# Mutating a minibinder against an SRPBCC family protein

The target is an SRPBCC family protein from a Planctomycetaceae bacterium.

Target sequence: MPSHTVEAVAQISNPPEDVIAYVANAQNRTLYLAPLTSISNVQGESTEVGSSWSWCWSMLGIDFEGVGTCTQYEAGKCYAFKTEGGIESTFTYRVEADGNGSTLTITVDFETPAAVLALPGGEGLLEKLEQSEAETTVQNLKSILDQ

Starting binder: SRAAAFKEFLFVANIVARYIFPDDEDLAREFMRFLKDAEERGELRGFKGRRIDFNDPEDAEEFLRIIEENLEEFREELRRR

Predicted complex (target, then binder):
């Protein structure tokens, strides 16, 4: 299946270490990932590579469930996790110092299902949907963290 | 299991519903509800409980035929309102 990457960027009025710490804390995740309705069954510290959790994700009124696993953590620099149970995706949060705050970049890597590829314009639609979700997420984090 | 296969079906159908109804999220949501309700009644046309391999073009074609058939039924139901 073809793989794709979408990227969203925002300036945040908080230091890099605080931004990454907020993102990495599983208890915060439902606050910034809008379709995410719950996190449960947390195994290990959320900043440990290999730590995992169960997620519930609501889209168009249908609940989907799966597992998230931390794949990368660097304090003040990066937090990443992959998701299983839907379109397998990797979400990467990177920060760089930017004056007294941060530039946050969210990257989502995902693969396009064959049924979507078979639709004229379907690959572009999925990319737009993923881009819109990434943009919503980075703006939610900005709204939370610019306080 | 059939339930597991249907959940995978619904996941991809969720994306396709947005393709079918790109300017009407409420209608896309109604179509998803229609598919779910149809399966609960044993009336989801063409779905045989088999897991769809979304890396396989033949399985993708079967999936889209199922979607098209049930979309026809959904549109007939809308006309009756």
């Amino acid at each position: 299946m073809p793989s794709h990457t979408v990227e969203a960027v925002a300036q945040i009025s908080n230091p890099p270490e605080d931004v990454i710490a907020y993102v990495a804390n599983a208890q915060n995740r439902t606050l910034y990932l809008a379709p995410l309705t719950s996190i449960s069954n947390v195994q290990g510290e959320s900043t440990e590579v290999g730590s995992s959790w169960s997620w519930c994700w609501s889209m168009l009124g249908i609940d989907f469930e799966g597992v998230g696993t931390c794949t990368q953590y660097e304090a003040g620099k990066c937090y990443a996790f992959k998701t299983e149970g839907g379109i397998e995706s990797t979400f990467t949060y990177r920060v760089e110092a930017d004056g007294n705050g941060s530039t946050l970049t969210i990257t989502v890597d995902f693969e396009t299902p064959a049924a979507v590829l078979a639709l004229p314009g379907g690959e572009g639609l999925l990319e737009k949907l993923e881009q819109s979700e990434a943009e919503t997420t980075v703006q939610n984090l900005k709204s939370i963290l610019d306080q | 299991s059939r339930a597991a296969a249907f959940k995978e079906f619904l996941f991809v159908a969720n994306i396709v519903a947005r393709y079918i109804f790109p300017d009407d999220e409420d209608l896309a949501r109604e179509f998803m509800r229609f598919l779910k309700d149809a399966e609960e009644r044993g009336e989801l046309r063409g779905f045989k409980g088999r897991r769809i391999d979304f890396n396989d073009p033949e399985d993708a074609e079967e999936f889209l035929r199922i979607i098209e058939e049930n979309l026809e039924e959904f549109r007939e139901e809308l006309r009756r309102r």

All structures and outcomes here reflect how a computational model saw the interface, not laboratory measurements.

## R29->W + D56->E

In the starting design, the first baseline, R29 of binder helix 2 lay against target L60, while loop residue D56 had no lasting contact. Together, the mutations were predicted to destabilize the complex severely.

W29 reached target M59 as well as L60, and E56 stayed unengaged. However, binder N14 lost its hydrogen bond to the target's M59 backbone and its contacts with L60 and F64. The bulky indole may have disturbed the fit around this target loop.

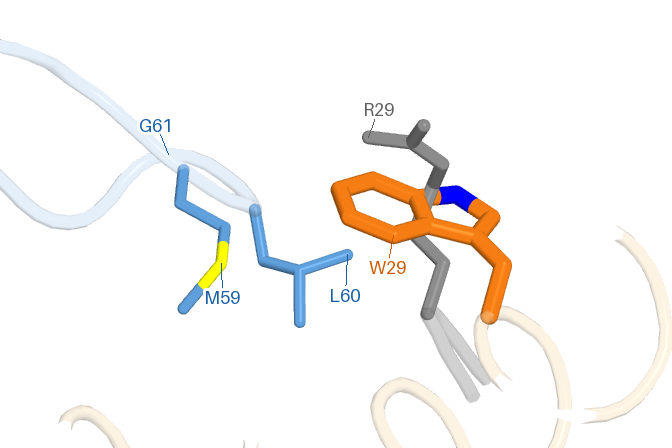
R29->W beside target M59, L60 and G61, with the old side chain gray, the new one orange and target residues blue. Each close-up shows one of several predicted models, with close polar atoms joined by dashes; a bond that most other predictions lack is treated as absent in the text.

## I15->F + R18->L

On binder helix 1, I15 touched target I87, V116 and L126, and R18 lay along target L60 and L129. Predicted affinity decreased.

F15 added target M59 and L129, and L18 kept the arginine's partners, but binder N14 again lost its hydrogen bond. Extra hydrophobic contact was evidently not enough, though neither mutation could be blamed individually.

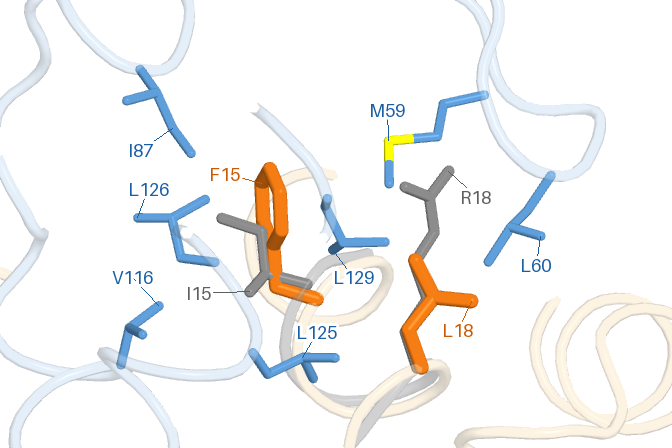
I15->F + R18->L among target M59, L60, I87, V116, L126 and L129.

## R29->K

This candidate changed only binder R29, the neighbor of target L60. The modelled interface was essentially unchanged, and the baseline stayed.

K29 touched L60 too. Lysine and arginine both carry a positive charge on a flexible aliphatic stem, which probably made them interchangeable beside a leucine.

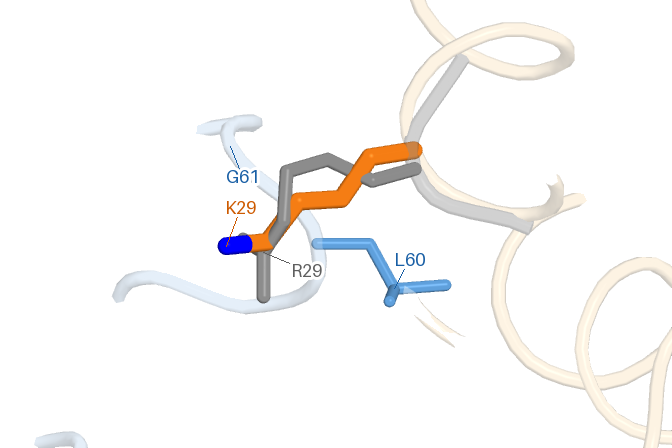
R29->K next to target L60 and G61.

## A17->I

Binder A17, in helix 1, only grazed target L60. The isoleucine variant was a poorer predicted binder.

I17 found no consistent partner, while binder N14 lost its hydrogen bond and its contacts with target L60 and F64. The larger, branched side chain may have shifted the local packing without contributing anything itself.

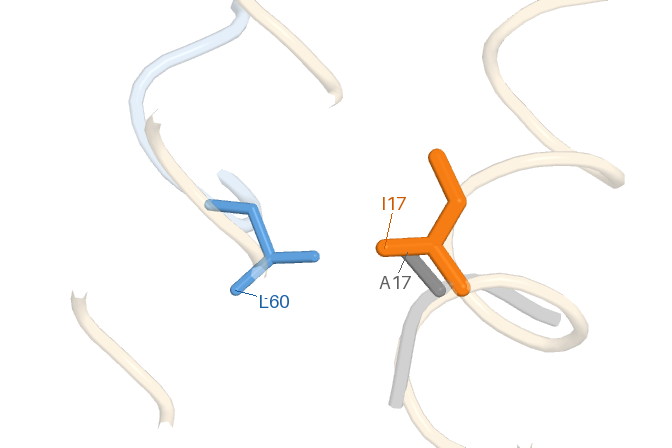
A17->I near target L60.

## F11->Y

F11 of binder helix 1 rested against target F64, G86 and I87. The calculation favored tyrosine, and this candidate became the baseline.

Y11 kept the same partners. Elsewhere, binder V12 gained target P113 and binder N55 hydrogen-bonded to the target's M1 backbone, while binder F54 lost target A115. No hydrogen bond to the target appeared for the new hydroxyl, so the benefit may have come from a subtle reseating of the binder.

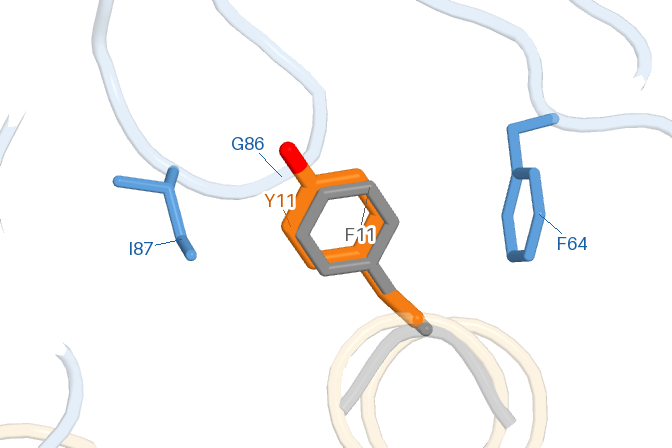
F11->Y against target F64, G86 and I87.

## V16->T + A60->R

Binder V16, in helix 1, contacted target L119, and binder A60, in helix 3, sat against target A114 and A115. The modelled interface deteriorated sharply.

T16 only brushed L119, and R60 only brushed A114 and A118. Binder Y11 gained a hydrogen bond to the target's I87 backbone, but binder V12, I15 and Y19 lost target P113, L126 and L119, respectively. Polar replacements, one of them long and charged, probably suited this nonpolar surface poorly.

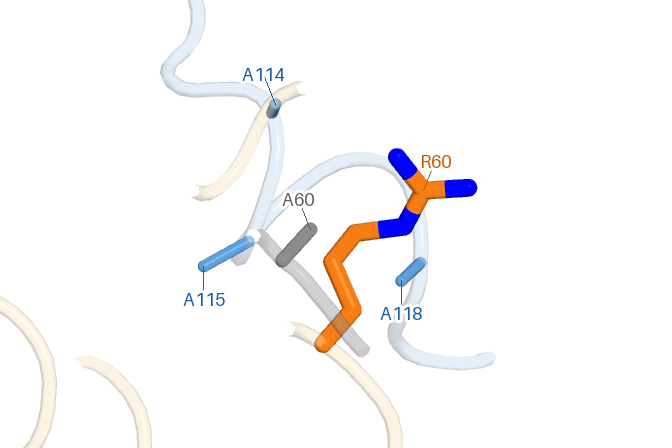
A60->R beside target A114, A115 and A118.

## Y11->F + N14->T

Binder Y11 touched target F64, G86 and I87. Binder N14 hydrogen-bonded to the target's M59 backbone and contacted M59, L60 and F64. Predicted affinity held about level, so the baseline was retained.

F11 kept the ring's partners, and T14 touched M59 and F64 without the hydrogen bond. Since phenylalanine alone had fared worse than tyrosine, threonine may have compensated. The N14 hydrogen bond was apparently not indispensable.

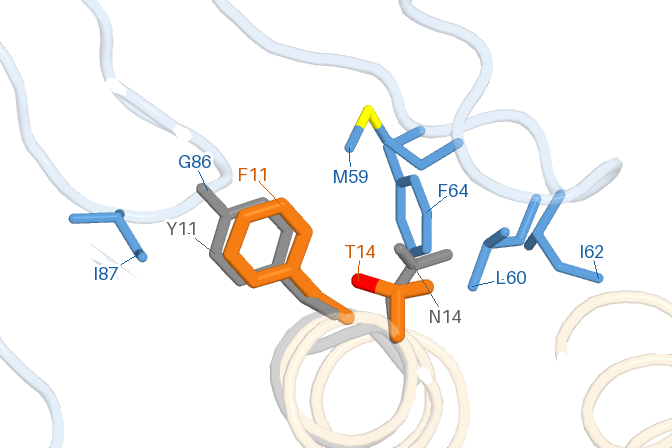
Y11->F + N14->T with target M59, L60, F64, G86 and I87.

## E25->L + R29->V

Both E25 and R29 of binder helix 2 leaned on target L60. The pair of mutations was disfavored by the calculation.

L25 and V29 still touched L60, but binder N14 lost its hydrogen bond. The original aliphatic stems may already have covered the leucine adequately. Valine's low helix propensity and the loss of a possible E25–R29 salt bridge could also have mattered.

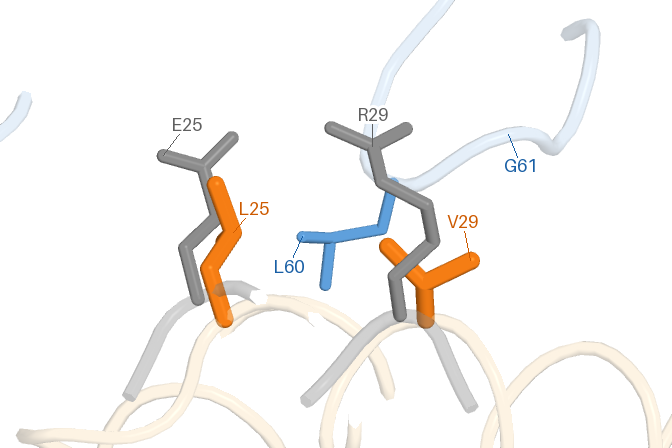
E25->L + R29->V around target L60 and G61.

## V12->I + N14->D

Binder V12 contacted target P113, while binder N14 met target M59, L60 and F64 and supplied its hydrogen bond. This candidate was a much poorer predicted binder.

I12 kept P113, but D14 retained only L60. The hydrogen bonds from binder K7 and N55 to the backbones of target D63 and M1 also disappeared. Aspartate is a plausible culprit because, unlike asparagine or threonine, it brings a charge into hydrophobic surroundings, although it was not tested alone.

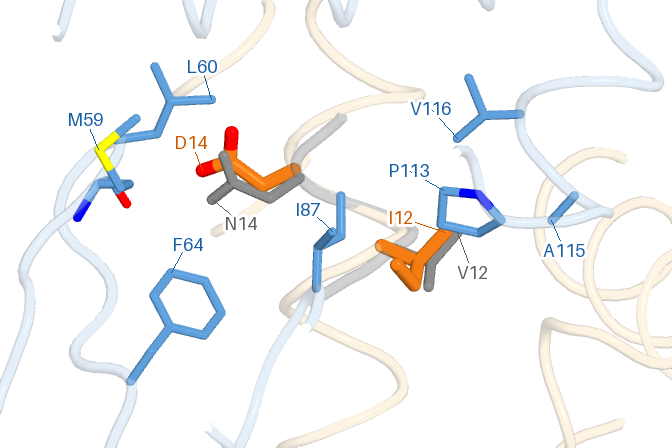
V12->I + N14->D with target M59, L60, F64 and P113.

## K7->L + R18->E

K7 of binder helix 1 hydrogen-bonded to the target's D63 backbone, and binder R18 lay across target L60 and L129. These mutations were predicted to destabilize the complex.

L7 made only glancing contact with D63 and F64, whereas E18 kept both leucines. The lost hydrogen bond may have contributed. So may the shift toward negative charge, since the target is acidic overall.

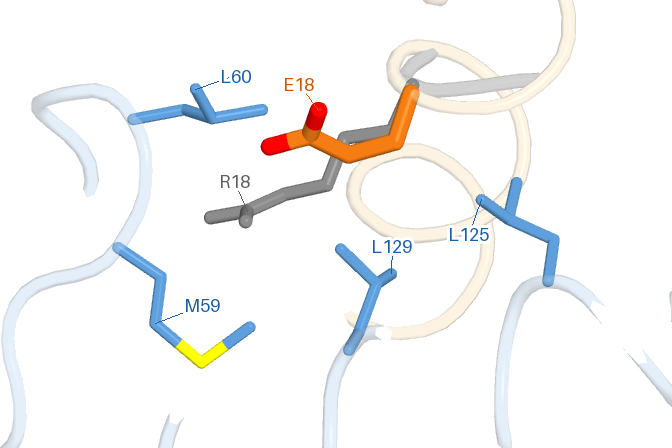
R18->E near target M59, L60, L125 and L129.

## Y19->W + N55->D

Y19 of binder helix 1 touched target L119, P120, G122 and L125 and hydrogen-bonded to the P120 backbone. Binder loop residue N55 touched target M1 and bonded to its backbone. Predicted affinity increased, and both mutations entered the baseline.

W19 kept the hydrogen bond and every partner except G122, and D55 preserved the interactions with M1. The contacts alone did not explain the gain. The broader indole may have covered the nonpolar patch better, or aspartate may have suited the target's amino terminus.

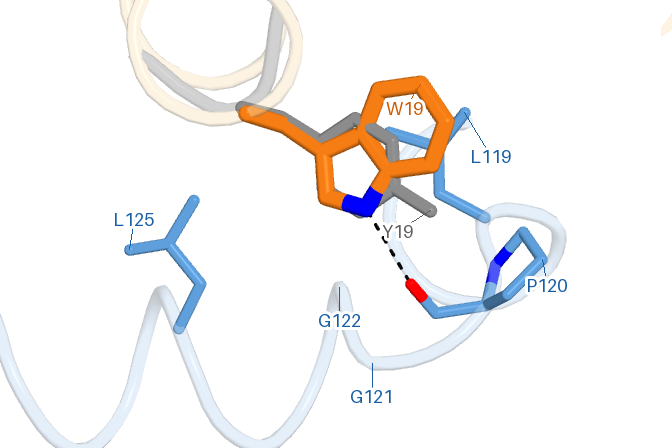
Y19->W with target L119, P120, G122 and L125.

## Y11->L + A60->I

In the new baseline, binder Y11 contacted target F64 and I87, and binder A60 faced target A114 and A115. The calculation strongly disfavored this candidate.

L11 touched F64 and G86 but not I87. I60 kept both alanines, yet binder F54 lost target M1 and its backbone-to-backbone hydrogen bond with target A114. As with arginine earlier, a larger residue at binder position 60 may have pushed the surfaces apart, though losing the aromatic ring at 11 could matter as much.

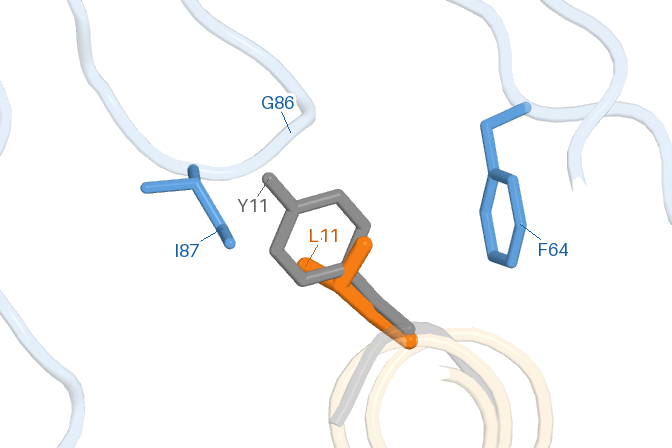
Y11->L beside target F64, G86 and I87.

## I15->F + F63->M

Binder I15 now touched target V116 and L126, and F63 of binder helix 3 touched target A115. The modelled interface improved, making this candidate the baseline.

F15 kept both partners and extended to target L119, G122, L125 and L129. M63 made no persistent contact, and binder V16, K36 and L64 lost target L119, I62 and A115, respectively. The phenyl ring probably filled the leucine-lined hollow more completely. Its earlier setback may therefore have reflected R18->L or the different background, but I15->F was never tested alone.

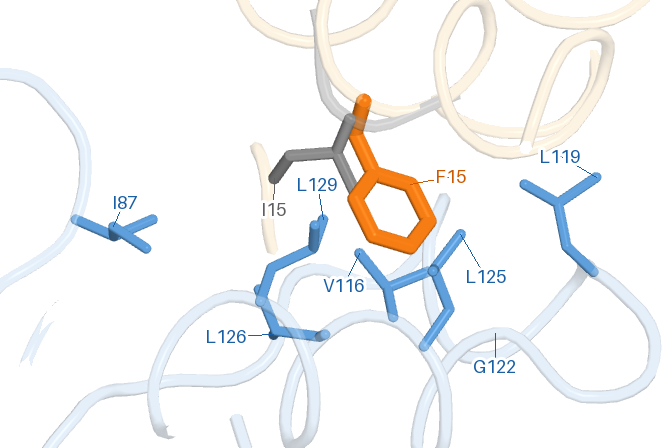
I15->F among target V116, L119, G122, L125, L126 and L129.

## W19->Y + L64->F

Binder W19 contacted target L119, P120 and L125 and hydrogen-bonded to the P120 backbone. L64 of binder helix 3 also touched target L119. Predicted affinity decreased steeply.

Y19 reproduced the tryptophan's interactions, and F64 of the binder added target A115 and A118, but binder F54 lost target I87. The bulkier residue on helix 3 may have wedged against the target's helix and displaced the binder's loop.

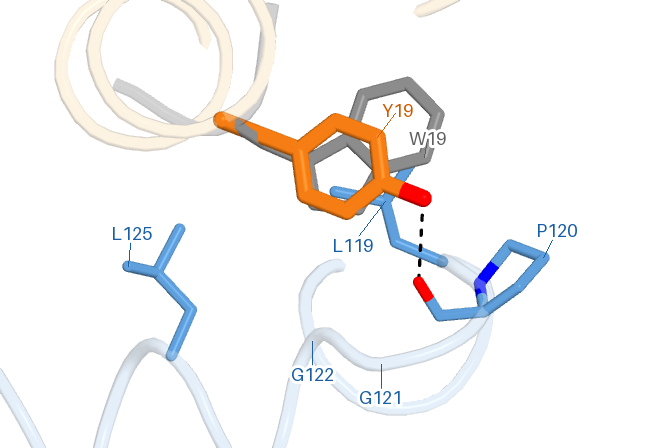
W19->Y near target L119, P120 and L125.

## V16->Y

By this stage, binder V16 made only marginal contact with target L119. Tyrosine there was predicted to destabilize the complex.

Y16 met L119 and hydrogen-bonded to the target's A115 backbone. Binder Y11 and F54 also gained hydrogen bonds, to the backbones of target I87 and A115. Meanwhile, binder F54 lost target I87, binder D55 lost its bond to target M1, and binder A60 lost target A114. Accommodating the ring seemingly cost more than the new bonds returned.

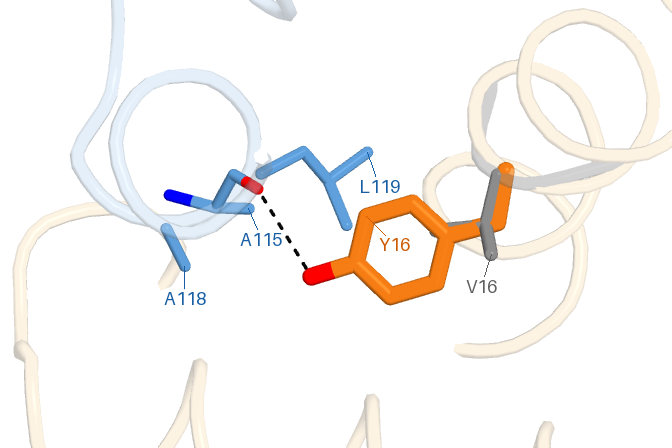
V16->Y beside target A115, A118 and L119.

## Y11->F + W19->Y

Binder Y11 contacted target M59, F64 and I87, while binder W19 covered target L119, P120 and L125. Restoring both original residues gave a poorer predicted binder.

F11 lacked the M59 contact. Y19 kept the tryptophan's partners and hydrogen bond, and added target G122. The result was consistent with the earlier gains from Y11 and W19, without separating their contributions. The steeper fall with W19->Y + L64->F suggested that L64->F had carried its own cost.

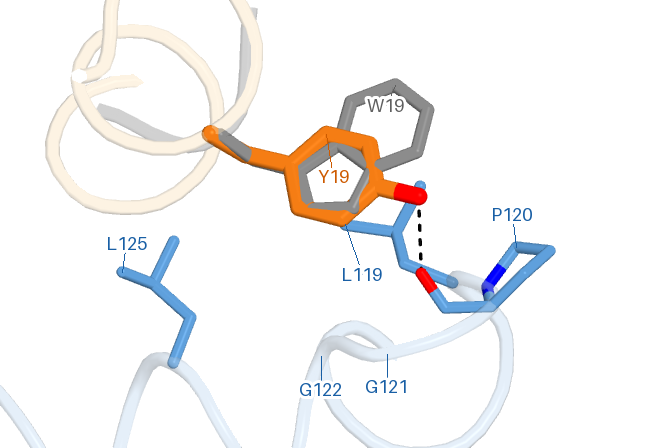
W19->Y with target L119, P120, G122 and L125.

## The final design

The best design carried F11->Y + I15->F + Y19->W + N55->D + F63->M. It was a far better predicted binder than the start, and its interface was modelled with confidence.

Final binder: SRAAAFKEFLYVANFVARWIFPDDEDLAREFMRFLKDAEERGELRGFKGRRIDFDDPEDAEEMLRIIEENLEEFREELRRR

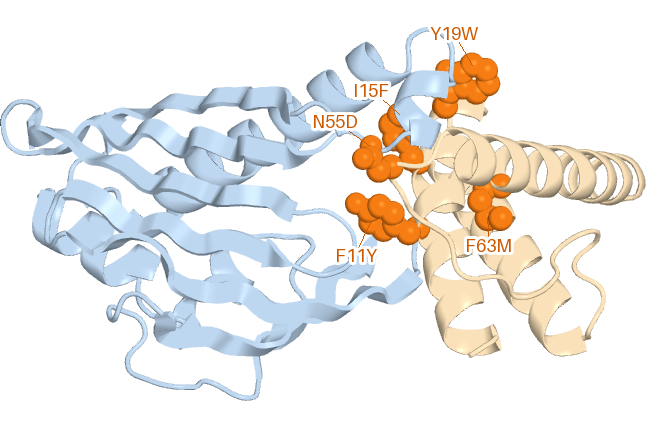
The whole final complex, with the target pale blue, the binder pale orange and side chains differing from the start as orange spheres.

## What this target wants from a binder

The predictions favored an aromatic stripe along binder helix 1: tyrosine at 11 against target M59, F64 and I87, phenylalanine at 15 among target V116, L125, L126 and L129, and tryptophan at 19 over target L119 and P120. Only the tyrosine's benefit was isolated.

Around it, they favored retaining hydrogen bonds to the target's backbone, from binder K7 to D63, W19 to P120, F54 to A114 and D55 to M1. Binder position 14 suited a small, neutral polar residue, either asparagine bonding to target M59 or threonine. Target L60 was well served by the aliphatic stems of binder R18, E25 and R29, with lysine equally acceptable at 29.

The calculation disfavored candidates with added bulk at binder positions 16, 17, 60 or 64, negative charge at 14 or 18, or hydrophobic replacements at 18, 25 or 29, although most of that evidence came from paired mutations. New contacts did not guarantee higher predicted affinity, and often came at the expense of existing ones.